Nanobody variants against Cytochrome C

The target is Cytochrome C: MKKIVLTMLIMTGLLCAESYTKADRIKDMHKMAGGMKLIQNGFLYRCPEHSCLIDGAERILGVVKTLETQEMKDFLPEDQKYAYKFGQKSARMIELYAKDLIDSAKSNNMDDALEDYNQILRQCASCHLRLRK

The starting nanobody, numbered sequentially along its chain, is: QVQLQESGGGSVQAGGSLKLSCAASGRTISGFVIGWFRQAPGQDREFVATISHRGSTVYADSVKGRFTISRDNAKNTGYLQMNSLKPEDTAVYYCAALLPPDGDTFELKWYWGQGTQVTVSS

Predicted complex (target, then binder):
């Protein structure tokens, strides 16, 4: 009997980087789009306790952290200085507004919730309309 | 239109604390997002923390749990409380502010302070 030890977990931080592939980015962008659609439906239909807004924003929060650290080279121009940093900054702003949206929806402050959604969409557009290659 | 001035930097031993302030003038910043960034010599400027006009926050992983961003809109000032400081926190710290756009524009205008030095000794 002897159990031992649970393993020593290796420091997987050295893995460095599982490469963030184009397929990973597309999958994450589909998750973002699904969250945005759920939020939109929360304004157009009556979800109990604003659950569509809250669930949509939580889906965005579940993936946006990954985007804050990725360069997305298949999507953003590699030859523009600082384009990657701008995309990462936009992802942080999306996280900030998604947290605000959840709070607004839970407080039944729907004017604020709509503005929070509008600001999330503006961040999406800042990369998709102005930066993508 | 908005001028930002950081203060509160200085030298401290590892494990110590500092509180940075970002005083704004020119207009009130109550509707702005406030952020803190830092730049060590030879490195790119890196994100530290942001706070929305309603108080939601986002932190870089490297500072989460040790740093706290806050704001006092009545004093037109943002703050960064830095605890458990490490030598790798040594950098020039910049305050930044963004007025969220409205209307038809997608342009984002960030206003930046001049920076304050933080030095953490072993």
């Amino acid at each position: 009997m002897k159990k031992i030890v649970l393993t020593m977990l290796i420091m997987t931080g050295l893995l460095c980087a599982e490469s963030y592939t184009k397929a990973d980015r597309i999958k994450d962008m589909h998750k973002m789009a699904g969250g945005m659609k759920l939020i939109q439906n929360g304004f157009l239909y009556r979800c109990p306790e604003h659950s569509c807004l809250i669930d949509g924003a939580e889906r965005i929060l579940g993936v946006v952290k990954t985007l804050e650290t990725q360069e997305m080279k298949d999507f953003l121009p590699e030859d523009q200085k600082y384009a990657y940093k701008f995309g990462q900054k936009s992802a942080r702003m999306i996280e900030l507004y998604a947290k605000d949206l959840i709070d607004s929806a839970k407080s039944n402050n729907m004017d604020d919730a709509l503005e929070d959604y509008n600001q999330i969409l503006r961040q999406c557009a800042s990369c998709h309309l102005r930066l993508r290659k | 239109q908005v001028q930002l001035q950081e203060s509160g930097g200085g030298s401290v031993q590892a494990g110590g604390s500092l509180k940075l302030s970002c005083a704004a003038s020119g207009r009130t910043i109550s509707g702005f997002v406030i952020g803190w960034f830092r730049q060590a010599p030879g490195q790119d400027r890196e994100f530290v923390a942001t706070i929305s006009h309603r108080g939601s926050t986002v932190y870089a992983d490297s500072v989460k749990g040790r740093f706290t961003i806050s704001r006092d809109n009545a004093k037109n000032t943002g703050y960064l409380q830095m605890n458990s400081l490490k030598p790798e926190d040594t950098a020039v710290y910049y305050c930044a502010a963004l007025l969220p756009p409205d209307g038809d524009t997608f342009e984002l205008k960030w206003y930046w302070g001049q920076g304050t030095q933080v030095t953490v000794s072993s």

All structures and binding outcomes here are computational estimates, and none has been measured.

The first variant changes P to L at position 100, in the binder's CDR3, where proline only grazes target Y97 and Q119. After this edit, the binder likely binds far more loosely, so the starting design remains the reference, the best design so far. No reliable pose emerges. With so little direct contact, the proline probably matters by holding the loop in shape.

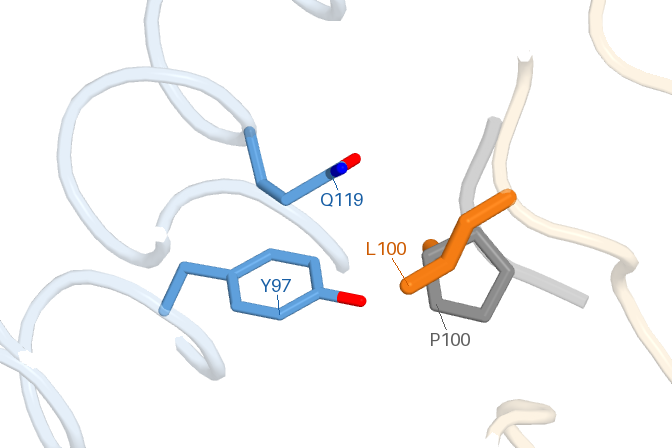
P to L at position 100, with the old side chain gray, the new one orange, and target Y97 and Q119 blue. Only one of the repeated predictions is pictured each time, with dashes for its possible hydrogen bonds; the text goes by what most predictions agree on, which may be fewer bonds.

Next is G to N at position 31, a CDR1 site without stable target contact. Once this edit is made, the predicted interaction is about the same, and the reference stays. Asparagine finds no steady partner either, which may explain why it is tolerated.

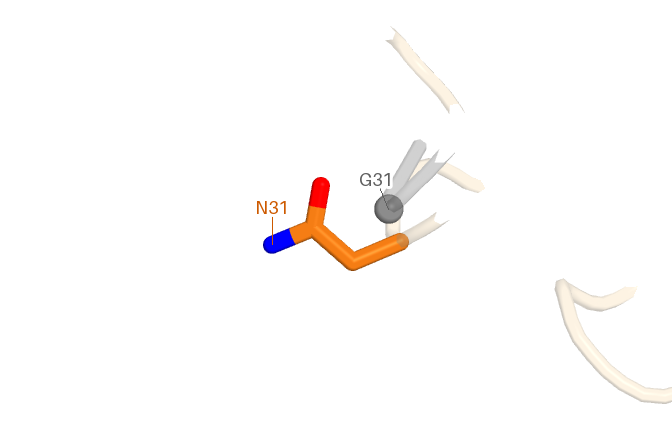
G to N at position 31, with no target residue near enough to draw.

W to T at position 110 replaces a CDR3 tryptophan that rests against target M93. For this variant, predicted affinity declines, and the edit is dropped. The new contacts are uncertain, but threonine is probably too small to replace the broad ring covering the methionine.

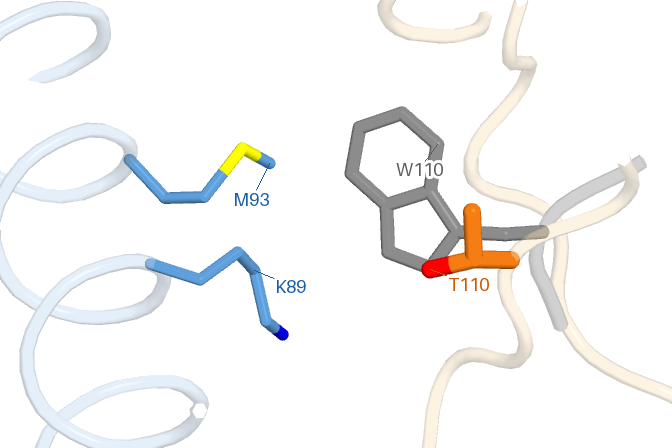
W to T at position 110, with target K89 and M93.

Two CDR2 edits come together, I to F at position 51 and S to D at position 52. The isoleucine brushes target L96, while the serine lies against L96 and hydrogen bonds to target D100. If we introduce both, we expect much looser binding, so neither is kept. The complex cannot be modelled confidently. Aspartate may repel D100 and phenylalanine may crowd the loop, but their effects cannot be separated.

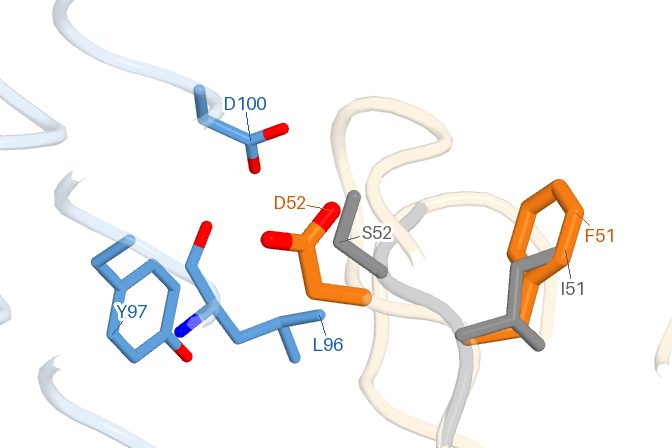
I to F at position 51 and S to D at position 52, overlaid on the reference pose with target L96, Y97 and D100.

Also in CDR2, R to L at position 54 accompanies S to D at position 56. The arginine forms salt bridges with target D100, D112 and D116, and the serine hydrogen bonds to D100. This variant is predicted to bind far worse and is discarded. It has no dependable pose. Removing a positive charge while adding a negative one plausibly mismatches this acidic patch.

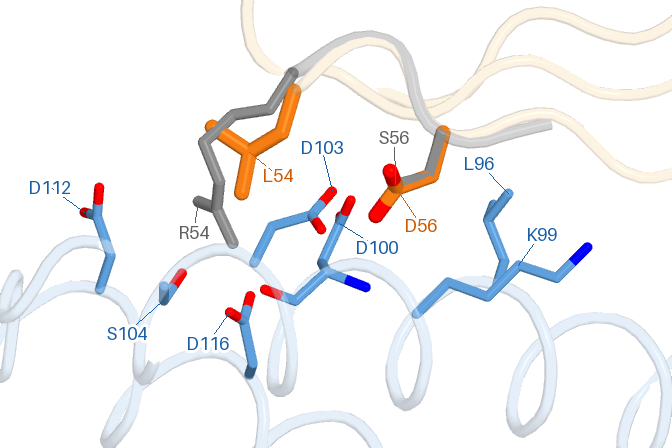
R to L at position 54 and S to D at position 56, overlaid on the reference pose near target D100, D112 and D116.

S to Y at position 52 alters only the serine that meets target L96 and D100. After this edit, the binder likely binds far more loosely, and the reference stands. No convincing placement is found. Tyrosine retains a hydroxyl, but its ring probably cannot fit where serine does.

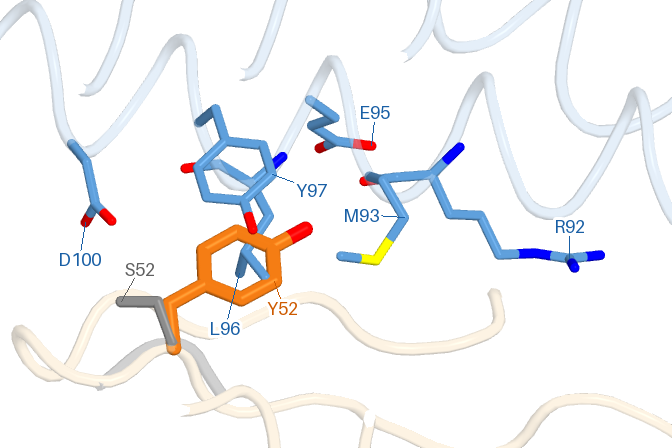
S to Y at position 52, overlaid on the reference pose near target M93, L96 and D100.

P to E at position 101 replaces a CDR3 proline whose backbone hydrogen bonds to target Q119. Once it is made, the modelled interaction is severely undermined, so proline stays. The pose is unresolved. Glutamate could make the same backbone bond, which suggests that the ring's restraint on the loop is what matters.

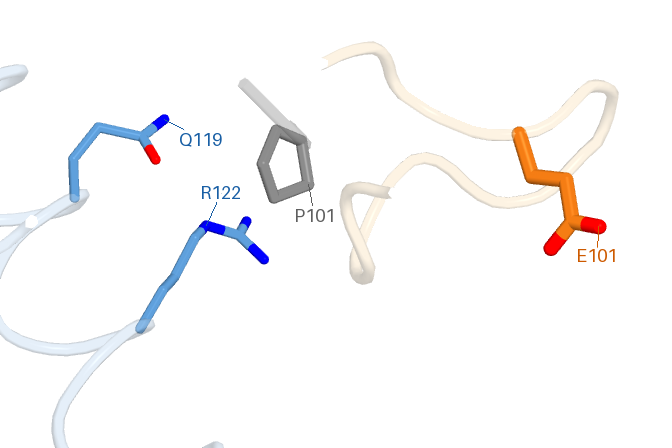
P to E at position 101, overlaid on the reference pose with target Q119 and R122.

I to M at position 51 in CDR2 is paired with L to T at position 108 in CDR3. The isoleucine skims target L96, and the leucine leans on target F86. For this variant, predicted affinity improves greatly, and it becomes the reference. Binder M51 still only skims L96, T108 has no stable contact, and binder T50 now settles against L96. A subtle repacking of CDR2 may help, but the contacts do not explain so large a gain, and neither edit can take sole credit.

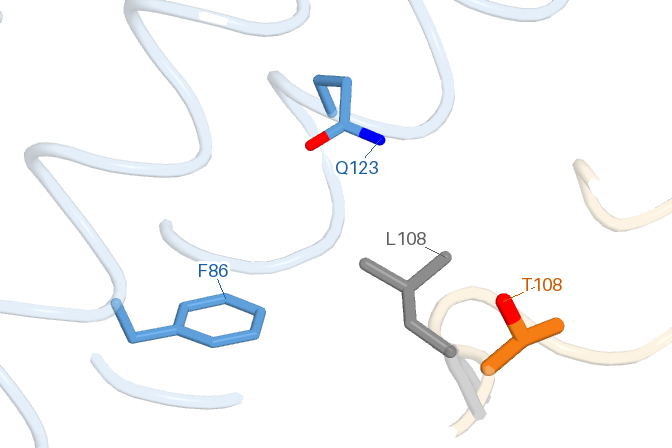
L to T at position 108, with target F86 and Q123.

R to H at position 54 replaces an arginine that now lies against target D100, hydrogen bonds to S104 and forms salt bridges with D112 and D116. If we introduce histidine, we expect much looser binding, so arginine is retained. No trustworthy pose results. Shorter and mostly neutral, histidine probably cannot span the acidic cluster.

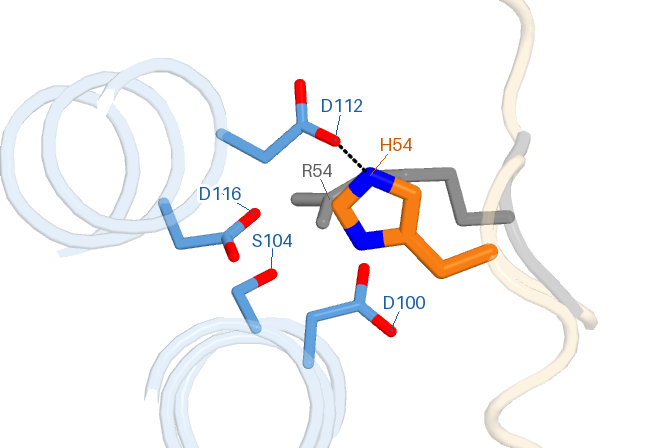
R to H at position 54, with target D100, S104, D112 and D116.

S to Y at position 52 now comes with P to D at position 101. The serine engages target L96 and D100, while the proline bonds through its backbone to target Q119 and rests on R122. This variant is computed to bind far worse and is set aside. Its contacts cannot be assigned. Tyrosine was already unfavorable alone, and losing the proline may add to the cost.

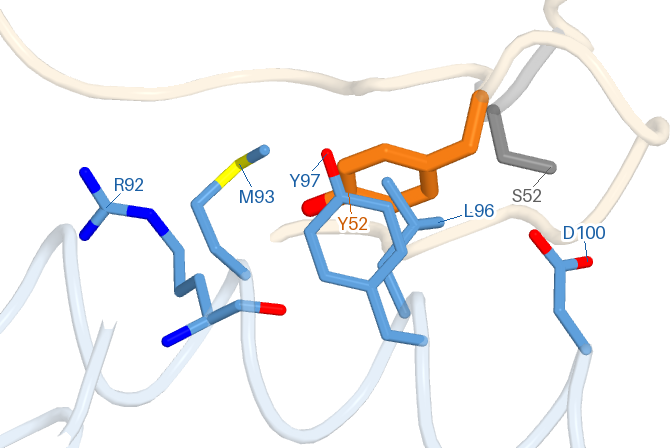
S to Y at position 52, overlaid on the reference pose near target L96, Y97 and D100.

The next variant combines R to Y at position 54 with P to H at position 101. The arginine pairs with target D112 and D116, and the proline meets target Q119 and R122. After these edits, the binder likely binds far more loosely, and neither carries forward. The binding geometry is uncertain. Lost charge pairing, a more flexible CDR3, or both could be responsible.

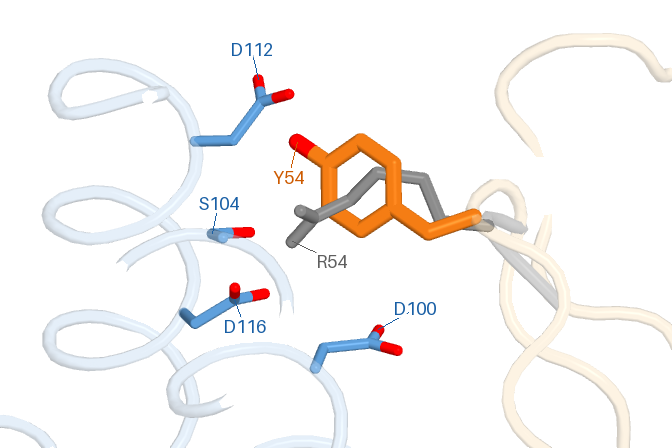
R to Y at position 54, with target D100, S104, D112 and D116.

D to T at position 102 changes a CDR3 aspartate in glancing contact with target R122. Once this edit is made, the predicted interaction is strengthened, and T102 joins the reference. Threonine touches R122 just as lightly, so the contacts leave the gain unexplained. Its branched side chain might steady the loop.

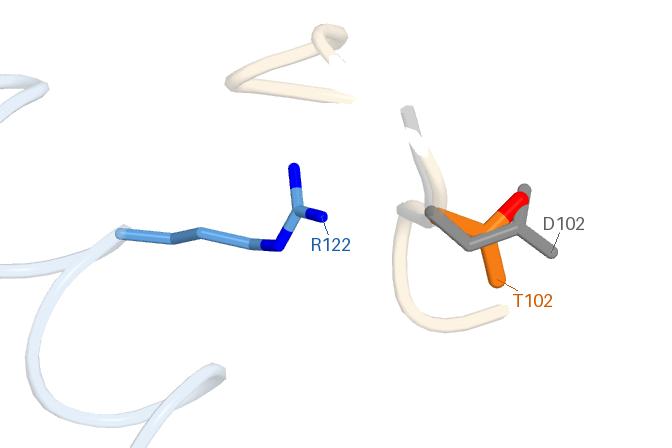
D to T at position 102, with target R122.

T to E at position 108 replaces the CDR3 threonine, which has no steady partner. For this variant, predicted affinity improves, making it the reference. The glutamate forms a salt bridge with target K89 and a hydrogen bond with target Q123. Its length and negative charge likely let it engage polar groups that threonine leaves unused.

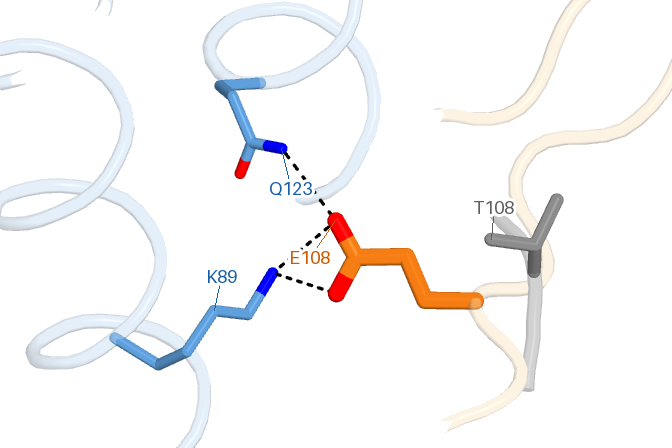
T to E at position 108, with target K89 and Q123.

S to R at position 56 in CDR2 comes with G to I at position 103 in CDR3. The serine hydrogen bonds to both the side chain and backbone of target D100, and the glycine backbone bonds to target R122. If we introduce the pair, we expect much looser binding, so the reference is unchanged. Binder R56 lies against target K99 and D100 and gains a salt bridge with target D103, but the serine's bonds are gone. Binder I103 only grazes R122, which bonds to the backbone of binder T102 instead. The new contacts apparently do not make up for the close fit of one or both small residues.

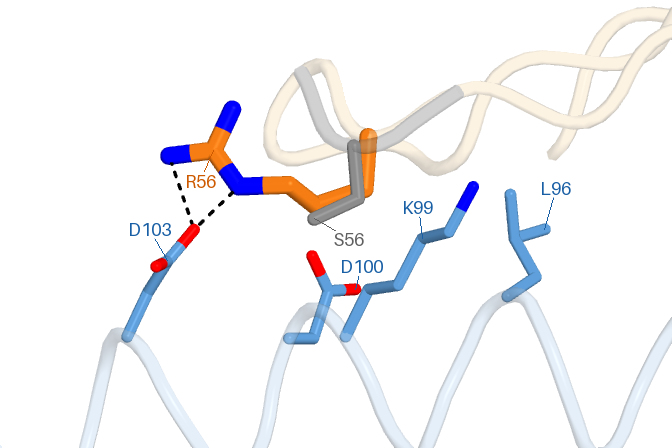
S to R at position 56, with target L96, K99, D100 and D103.

V to I at position 33 in CDR1 is combined with E to Q at position 108. The valine sits against target M93 and L96, and the glutamate engages target K89 and Q123. This variant is predicted to bind worse and is not kept. Binder I33 contacts L96 and Y97 but leaves M93, while Q108 keeps the Q123 bond without the K89 salt bridge. Binder S56 also loses its bond to the backbone of target D100. Either the shifted packing or the missing charge could account for the decline.

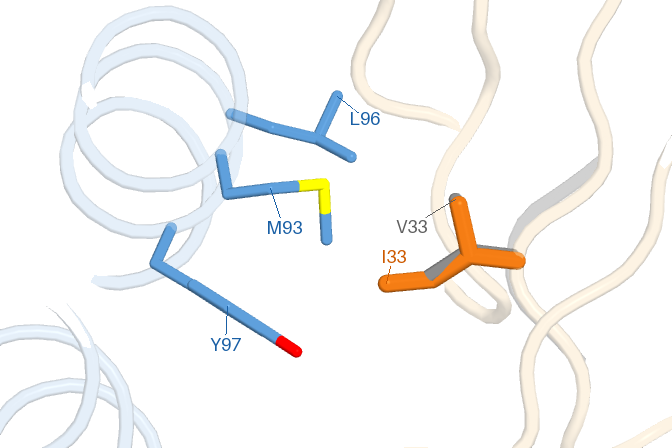
V to I at position 33, with target M93, L96 and Y97.

The best design overall carries I to M at position 51, D to T at position 102 and L to E at position 108. It has a confidently modelled interface and is predicted to bind far better than the starting nanobody. Its sequence is: QVQLQESGGGSVQAGGSLKLSCAASGRTISGFVIGWFRQAPGQDREFVATMSHRGSTVYADSVKGRFTISRDNAKNTGYLQMNSLKPEDTAVYYCAALLPPTGDTFEEKWYWGQGTQVTVSS

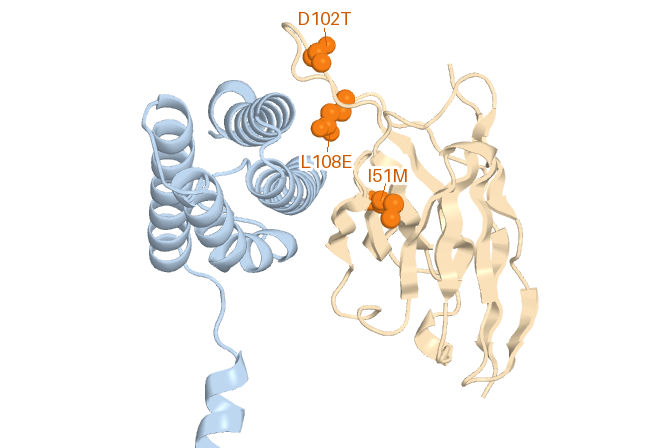
The final complex, with the target pale blue, the binder pale orange and the side chains that differ from the start as orange spheres.

Against this helical site, the predictions favor a CDR2 that complements the target's acidic patch. That means arginine at binder position 54 for target D112 and D116, and small hydrogen bonding serines at 52 and probably 56 for target D100. Target M93 and L96 suit nonpolar cover from binder V33, V58 and the large ring of W110. Target lysines suit acidic partners, with binder E108 meeting K89. In the final model, the unedited framework residues D44 and D61 also pair with target lysines, D44 with K81 and K85, and D61 with K65.

In the binder's CDR3, the predictions favor prolines at 100 and 101, threonine at 102 and possibly glycine at 103, a stretch whose backbone bonds to target Q119 and R122. Methionine at 51 belongs to the favored design, though it is never tested alone. The edits to avoid are those that remove the charge at 54, add bulk at 52, replace either proline or shrink W110. On the weaker evidence of paired edits, acidic side chains facing target D100 are also disfavored.